# Design review: an antibody Fv against a DUF427 domain

The target, a DUF427 domain-containing protein from Actinomycetes: MRRHSVIASLDGIVLARTERALRIEGNYYIPEGDVRVTLRSSVLTTLCVWKGVARYRHLELDDRTLPDAAWTYPLPSPLAWPIRRMIAFAPGSGVVVHRAKEYRP

The starting Fv: VH: EVQLVESGGGLVQPGGSLRLSCAASGFTFSDGRMHWVRQAPGKGLEWVASIFPGSGSTSYADSVKGRFTISADTSKNTAYLQMNSLRAEDTAVYYCARFKRYDSGNPSGYPYAFAYWGQGTLVTVSS VL: DIQMTQSPSSLSASVGDRVTITCRASQSDVLVVAWYQQKPGKAPKLLIYSTDKLYSGVPSRFSGSRSGTDFTLTISSLQPEDFATYYCQQLEPGPSTFGQGTKVEIK

In silico complex, binder last:
């Protein structure tokens, strides 16, 4: 799988930066250790038939909380194993994920 | 009017303990992270610890881990810093600080930085 | 941990001078900083957030910029009330760190 350099941001706040993102079905998956902000466990889960159970996280910033703004696959299917425990930011959350060379604050 | 008021500073011997308080008013206490930042006499600013009162999430500088505990009481709009095993290098003015509250009804131009500071409380660790 | 190295540590200037203070990040993944002003016996005051955005009520003679790992605070025409110590701060990646400060004194 190809690795990507990406920056995730919200309103000029840098949430994550990595050189090791994976892209699946239009979503960037970022290593959990490259996320710079607090992600707090949510009760929300969803099922993807081929990836497994996604568990959602609340994004906790110094000045706000974005509920269910990210998800992760703690125990994905074998085919999706490369994204295990990686973080994807939800589309429509307000978080924008750019390729690093395209990032403009 | 937003106010942060620190209290509880004083003179303490090495190895002693002290508890600082940061009383907050003029905003919703639980909706943002509270921070402690210290400044040794004649020196620069050093971040110490933070808490998000709503979730109880905490973070600490390496220099204070295991010795200091940050907590919050949302019913009193107050954050606390319990300082144990104090050392001479902990001598400083201790500030509480926080960001301006984000308002989704007016989302542009909000600073993501320490907009609010208390006036500080002096802790002196000396024999 | 990230080091933020300010230069100069002090400077002497006259009213009306252009003053430039630089803060260098130890790592290239520091993308934004904040700038604070502090006068003796007072708490710091926010000047600039997100590298180049002016906080409410801060005079337009203050500005911020970035070039690579160097972040710059500029005072275009120094005023008597601007004699103070200035600090930069990185917030991400954690833990947050401050520069050691730059004291601006009357020449």
């Amino acid at each position: 799988m190809r690795r990507h350099s990406v920056i995730a941001s919200l309103d000029g706040i840098v949430l994550a930066r990595t050189e090791r993102a994976l892209r699946i079905e239009g979503n960037y998956y970022i290593p959990e250790g490259d996320v710079r902000v607090t992600l707090r466990s949510s009760v929300l889960t969803t099922l993807c038939v081929w990836k497994g159970v996604a568990r959602y996280r609340h994004l906790e910033l110094d000045d706000r909380t974005l509920p269910d703004a990210a998800w992760t696959y703690p125990l994905p299917s074998p085919l999706a194993w490369p994204i295990r425990r990686m973080i994807a930011f939800a589309p429509g959350s307000g978080v924008v994920v750019h390729r690093a060379k395209e990032y403009r604050p | 009017e937003v106010q942060l008021v620190e209290s509880g500073g004083g003179l303490v011997q090495p190895g002693g303990s002290l508890r600082l308080s940061c009383a907050a008013s003029g905003f919703t206490f639980s909706d943002g992270r509270m921070h402690w930042v210290r400044q040794a006499p004649g020196k620069g600013l050093e971040w110490v610890a933070s808490i998000f009162p709503g979730s109880g999430s905490t973070s600490y500088a390496d220099s204070v881990k295991g010795r200091f505990t940050i907590s919050a009481d949302t019913s009193k709009n107050t954050a606390y810093l319990q300082m144990n095993s104090l050392r001479a290098e902990d001598t400083a003015v201790y500030y509480c600080a926080r960001f301006k509250r984000y308002d989704s009804g007016n989302p542009s131009g909000y600073p993501y930085a320490f907009a609010y500071w208390g006036q500080g409380t002096l802790v002196t660790v000396s024999s | 941990d990230i080091q933020m190295t300010q230069s100069p540590s002090s400077l002497s200037a006259s009213v009306g001078d252009r003053v430039t203070i630089t803060c260098r990040a130890s790592q290239s993944d520091v993308l934004v900083v904040a700038w604070y002003q502090q006068k003796p016996g007072k708490a710091p005051k926010l000047l600039i957030y997100s590298t180049d955005k002016l906080y409410s009520g801060v005079p337009s003679r203050f500005s911020g910029s970035r070039s690579g790992t160097d972040f710059t605070l500029t005072i275009s025409s120094l005023q008597p009330e601007d004699f103070a110590t200035y600090y930069c701060q990185q917030l991400e990646p954690g833990p947050s760190t401050f520069g050691q400060g730059t004291k601006v004194e009357i020449k």

The site combined the target's acidic E60, D62 and D63, a hydrophobic stretch from I13 to L15, and the basic R17, R36 and R40. In the starting model, heavy-chain R33, H35, F52, S55, F99, Y102 and Y112 gathered around the acidic segment. Light-chain L31 lay against target I7, V14 and R17, while light-chain D29 formed a salt bridge with target R36.

All structures and outcomes here were computed, and nothing was measured. Numbering is sequential along each chain. Each variant was compared with the parent sequence, the best design at that point.

## Heavy-chain Y to L at position 102 and Y to F at 112, light-chain L to Y at 31

Under this variant, interaction with the target was predicted to be strongly disfavoured. Heavy-chain Y102 had rested on target D63 and R64. Heavy-chain Y112 had covered target I13 and L61 through D63 and hydrogen-bonded to the D62 backbone, which a phenylalanine side chain cannot do. The variant had no reliable placement, and the loss could not be assigned to one change.

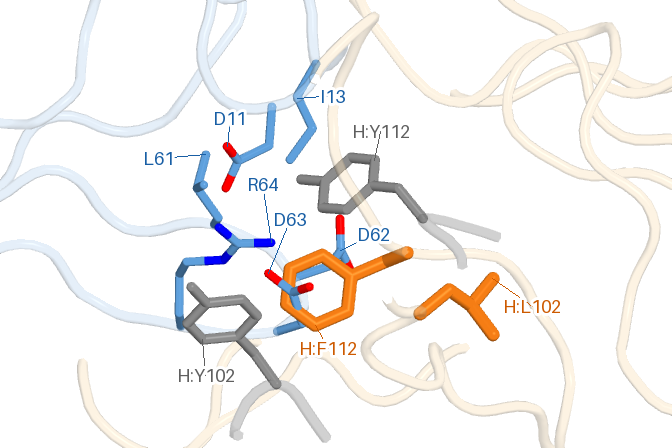
Heavy-chain Y to L at 102 and Y to F at 112, overlaid on the parent pose near target I13 and L61 through R64, with old side chains gray, new ones orange and target residues blue. In every panel, a dashed line is a polar contact in that particular model; only those that persist from model to model count as bonds in the text.

## Heavy-chain F to V at position 99

With heavy-chain V99 in place, predicted binding was much weaker than for the parent sequence. F99, in CDR-H3, had pressed against target D62. The smaller, branched valine may have supported that region poorly in this background, but the pose was too uncertain to tell.

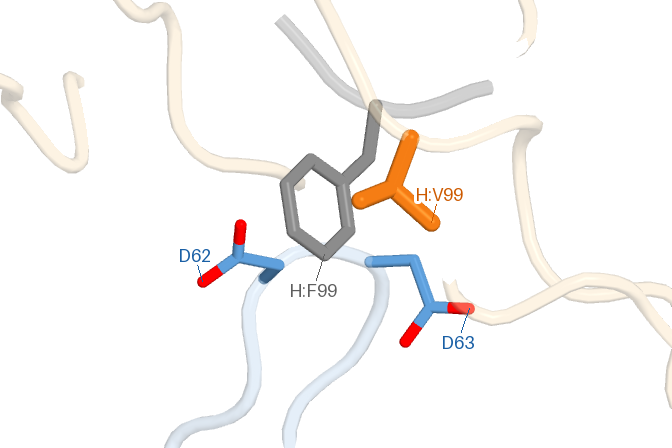
Heavy-chain F to V at 99, beside target D62 and D63.

## Heavy-chain F to L at position 52, light-chain L to M at 91

When these changes were modelled, the complex was greatly destabilized and had no dependable geometry. Heavy-chain F52 in CDR-H2 had lain against target E60, whereas light-chain L91 had made no lasting contact. Losing the flat ring was a plausible cause, though it was not tested alone.

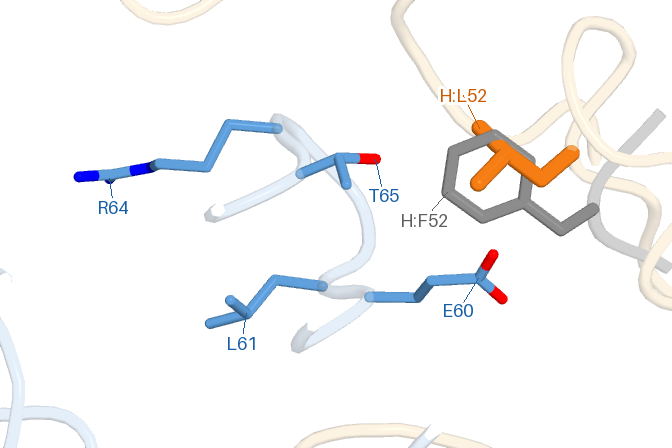
Heavy-chain F to L at 52, near target E60, L61, R64 and T65.

## Heavy-chain Y to W at position 112

The binder bearing heavy-chain W112 was predicted to engage the target far less tightly than the parent sequence, and no convincing pose emerged. Tryptophan remains aromatic but is bulkier and places its hydrogen-bond donor differently. The space between target I13 and D62 therefore seemed to suit tyrosine's particular shape and hydroxyl.

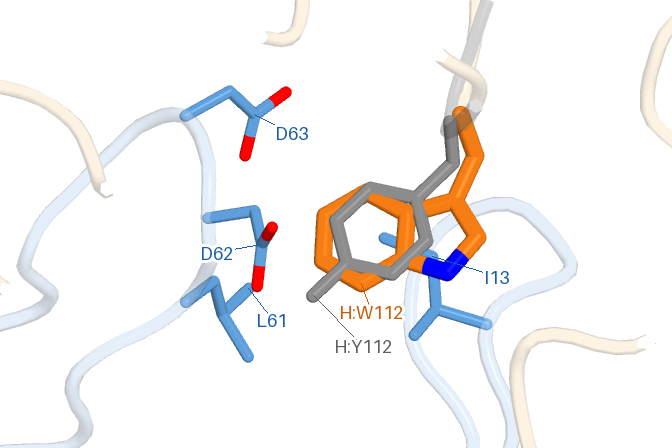
Heavy-chain Y to W at 112, with target I13, L61, D62 and D63.

## Heavy-chain F to V at position 99, light-chain L to M at 91

Under this pair, the computed interaction was heavily disfavoured, and the binder's position was uncertain. Methionine at light-chain 91, a position without stable target contact, did not compensate for removing the heavy-chain ring from target D62.

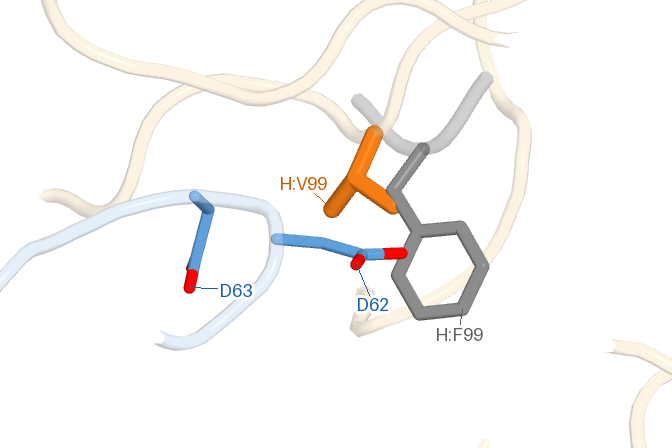
Heavy-chain F to V at 99, next to target D62 and D63.

## Heavy-chain G to L at position 32 and F to H at 99, light-chain L to N at 31

With these changes in place, modelled binding was far weaker than for the parent sequence. Heavy-chain G32 had only grazed target D62, so leucine risked crowding it, while histidine made position 99 more polar. Light-chain N31 put an amide where leucine had met the hydrophobic target I7 and V14. Without a trustworthy pose, these possibilities could not be separated.

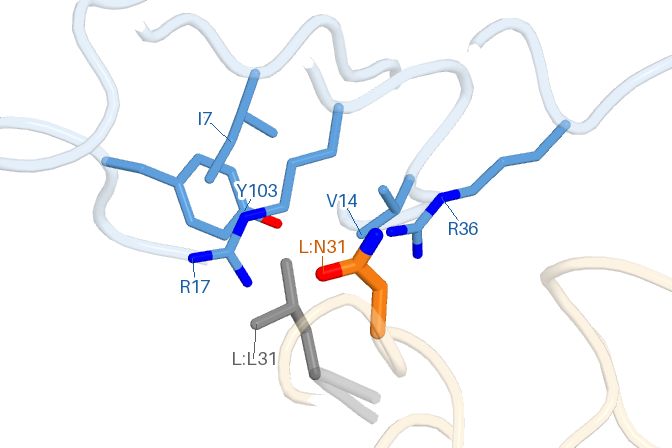
Light-chain L to N at 31, overlaid on the parent pose near target I7, V14, R17 and R36.

## Heavy-chain G to Y at position 105

When heavy-chain Y105 was modelled, the stability of the complex was essentially unaffected. Neither glycine nor tyrosine held a contact with the target, suggesting that this part of CDR-H3 had room for bulk. The change was not kept.

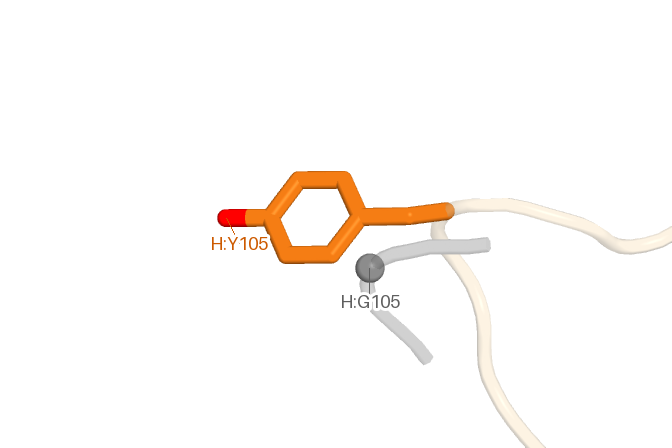
Heavy-chain G to Y at 105, with no target residue close enough to draw.

## Heavy-chain F to V at position 99 and G to N at 109

The binder bearing this pair was expected to engage the target much less tightly than the parent sequence. G109 had no regular target contact, and asparagine there did not offset the smaller side chain facing target D62. The binding mode remained unresolved.

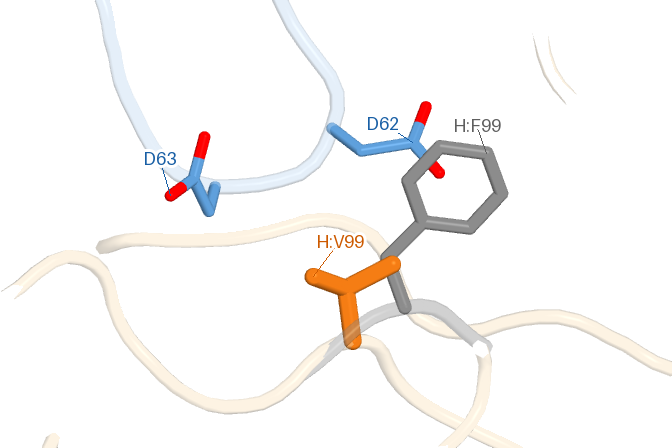
Heavy-chain F to V at 99, shown with target D62 and D63.

## Heavy-chain F to V at position 99, light-chain D to N at 52

Under this variant, interaction was predicted to be disfavoured, though the drop was less severe than with heavy-chain V99 alone. The light-chain change removed a negative charge from a CDR-L2 position with no persistent target contact. The pose was again unreliable, so contacts offered no explanation.

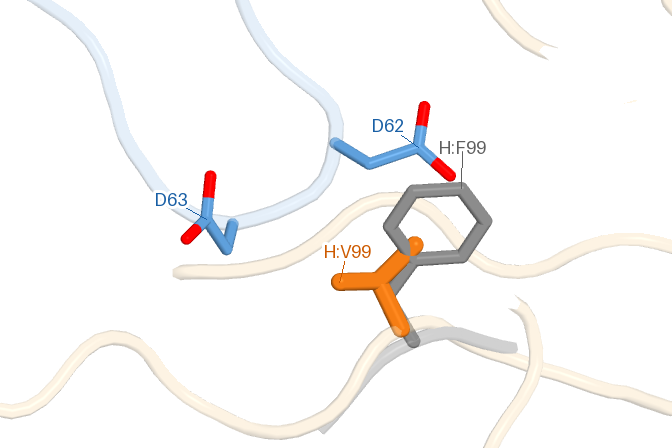
Heavy-chain F to V at 99, alongside target D62 and D63.

## Heavy-chain Y to R at position 102, light-chain L to F at 31

With both changes in place, predicted binding was much weaker than for the parent sequence. Heavy-chain R102 could in principle pair with target D63, but it could also be repelled by target R64. Light-chain F31 brought a rigid ring where leucine had fitted against target I7, V14 and R17. No credible pose showed which mattered.

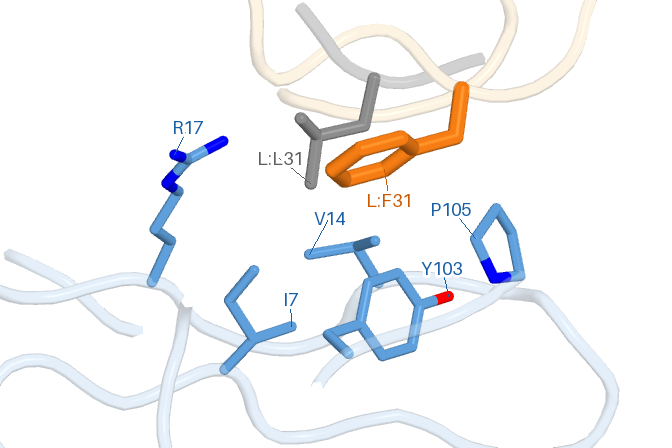
Light-chain L to F at 31, near target I7, V14, R17 and Y103.

## Heavy-chain S to K at position 108

When heavy-chain K108 was modelled, the complex was about as stable as before. Like serine, lysine found no steady partner on the target. Light-chain S28 lost its backbone hydrogen bond to target R17, and light-chain L31 lost its packing there, without evident net cost. The parent sequence was retained.

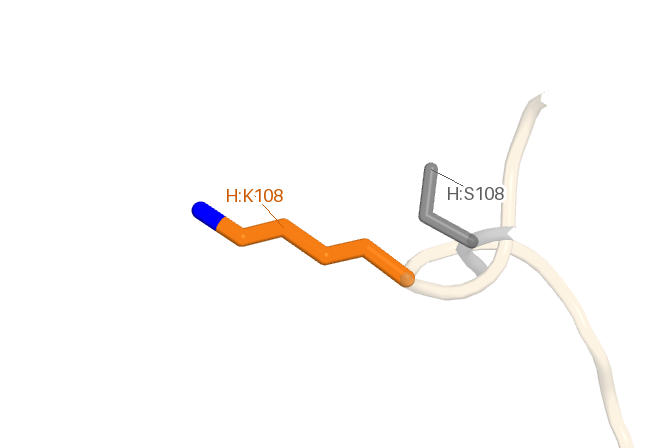
Heavy-chain S to K at 108, with no target residue within drawing range.

## Heavy-chain D to S at position 31, Y to M at 102 and Y to S at 112

The binder bearing these changes was predicted to engage the target far less tightly than the parent sequence and could not be placed with confidence. Heavy-chain D31 had only brushed target D62 through R64, whereas the tyrosines had supplied substantial packing. Removing their rings was the likelier cause, since serine at 112 is too short to span target I13 and D62 as tyrosine had.

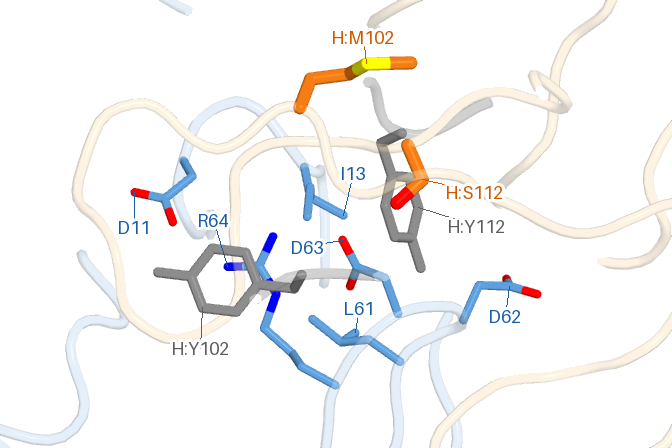
Heavy-chain Y to M at 102 and Y to S at 112, overlaid on the parent pose near target I13 and L61 through R64.

## Heavy-chain F to V at position 99, light-chain P to G at 95

Under this pair, interaction was predicted to be favoured, and the variant became the parent sequence. Heavy-chain V99 still packed against target D62, and heavy-chain R33 gained a salt bridge to that aspartate. Light-chain D29 gained packing on target R17, and light-chain L31 on target G12. In exchange, heavy-chain Y112 left target L61, and light-chain S28 and D29 lost backbone hydrogen bonds to target R17 and R36, respectively.

Valine alone had fared badly, so light-chain G95 made the difference in this background, although it held no target contact before or after the change. Replacing a rigid proline may have let CDR-L3 relax and the interface resettle. Glycine was never tested without the valine.

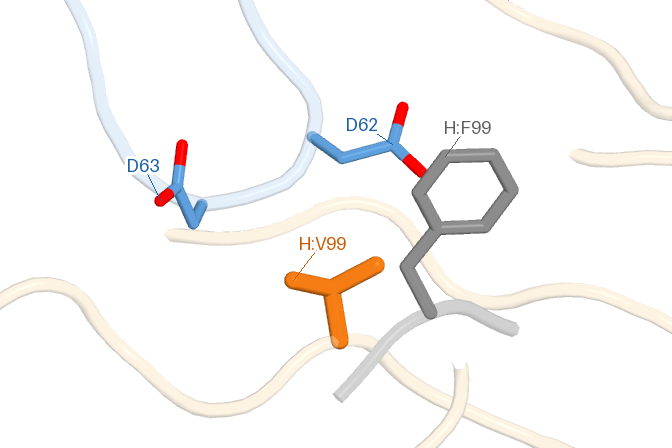
Heavy-chain F to V at 99, near target D62 and D63.

## Heavy-chain R to G at position 33, S to R at 57 and Y to T at 112

With these changes in place, computed binding was far weaker than for the new parent sequence, and no dependable pose remained. Heavy-chain G33 could not form arginine's salt bridges to target E60 and D62, and heavy-chain T112 lacked tyrosine's reach. Arginine at 57, where serine had just skimmed target T38 and E60, did not make up for the combined losses.

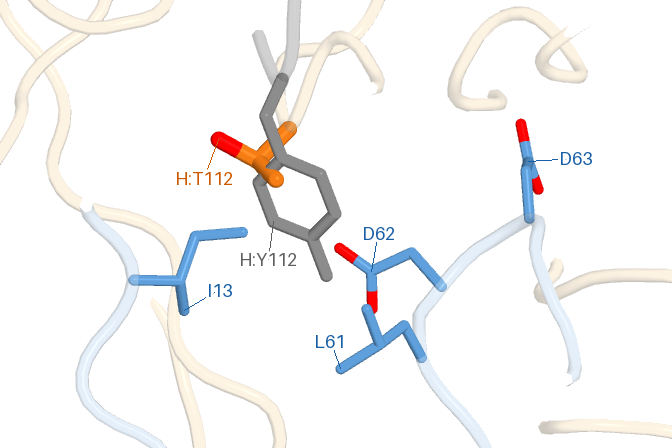
Heavy-chain Y to T at 112, with target I13, L61, D62 and D63.

## Heavy-chain S to A at position 55, light-chain P to F at 93

When this pair was modelled, the complex was greatly destabilized. Heavy-chain A55 kept serine's packing on target R40 but lost its hydrogen bond to E60. Light-chain F93 kept proline's contacts with target I13, L15 and V37, but traded R36 for L61.

Elsewhere, heavy-chain R33 lost its salt bridge to target D62, and heavy-chain Y102 and Y112 came away from target D63. Heavy-chain D31 and F52 gained contacts with target R64, and heavy-chain H35 packed on D62, evidently without compensating. Either the missing hydroxyl or the larger ring could have shifted the interface.

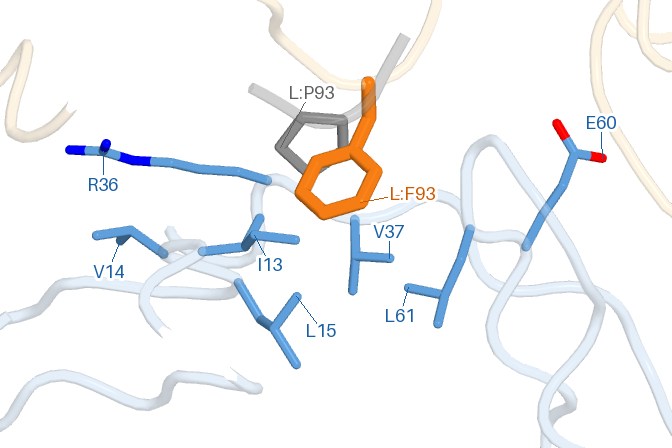
Light-chain P to F at 93, among target I13, L15, R36, V37 and L61.

## Heavy-chain G to Y at position 105, S to K at 108 and G to N at 109

The binder bearing these changes was predicted to engage the target more tightly than the parent sequence, and all were carried forward. None of these positions had steady target contact before or after, so direct contacts did not explain the gain. Replacing the glycines may have restricted CDR-H3 to a useful shape. Y105 and K108 had each been neutral on the earlier parent, and no single change could be credited.

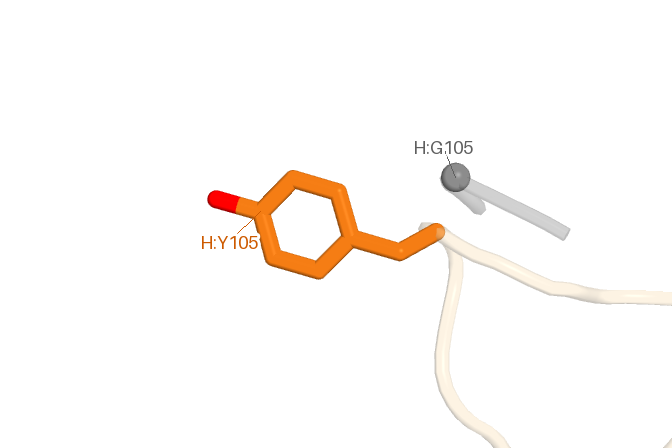
Heavy-chain G to Y at 105, with no target residue near enough to show.

## Heavy-chain Y to S at position 110

Under the heavy-chain S110 variant, the computed interaction was favoured, and the change was kept. Neither residue made a lasting target contact. Removing the ring may have eased packing within CDR-H3, but the contacts did not establish a cause.

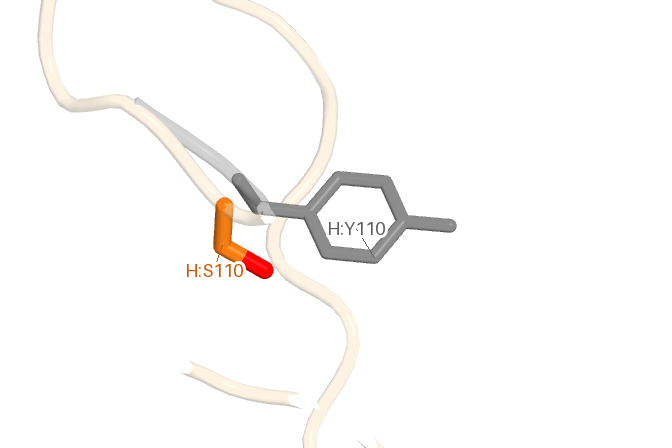
Heavy-chain Y to S at 110, with no target residue close enough to appear.

## The resulting design and what the target wants

The best design overall: VH: EVQLVESGGGLVQPGGSLRLSCAASGFTFSDGRMHWVRQAPGKGLEWVASIFPGSGSTSYADSVKGRFTISADTSKNTAYLQMNSLRAEDTAVYYCARVKRYDSYNPKNSPYAFAYWGQGTLVTVSS VL: DIQMTQSPSSLSASVGDRVTITCRASQSDVLVVAWYQQKPGKAPKLLIYSTDKLYSGVPSRFSGSRSGTDFTLTISSLQPEDFATYYCQQLEPGGSTFGQGTKVEIK

It carried heavy-chain V99, Y105, K108, N109 and S110 with light-chain G95. Its predicted binding was far better than that of the starting Fv, and its interface was modelled with confidence.

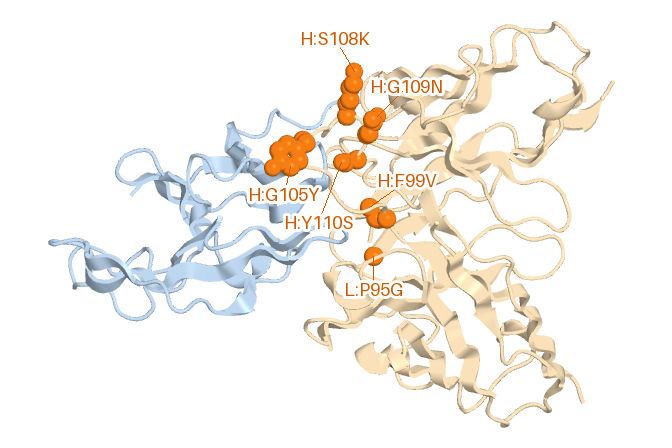
The whole final complex, with the target pale blue, the binder pale orange and side chains that differ from the start as orange spheres.

The predictions favoured a binder built around the target's E60 to R64 segment. On the heavy chain, that meant a positive R33 bridging target E60 and D62, hydrogen-bonding side chains at H35 for D62 and S55 for E60, and the F52 ring against E60. Heavy-chain Y102 packed on target D63 and R64 and made a backbone hydrogen bond with D63. Heavy-chain Y112 supplied a ring against target I13, D62 and D63 and a hydrogen bond to the D62 backbone.

On the light chain, the favoured design had an acidic D29 for target R36, aliphatic L31 against target G12 and V14, V32 against G12, and a compact P93 against target I13, L15, R36 and V37.

The predictions argued against tryptophan at heavy-chain 112, and against valine at heavy-chain 99 unless paired with light-chain G95. Variants altering heavy-chain 33, 52, 55 or 102, or light-chain 31 or 93, also fared poorly, though always with other changes present. Overall, the predictions favoured preserving those contact residues while adjusting nearby loop positions in CDR-H3 and CDR-L3, and judging such changes in combination.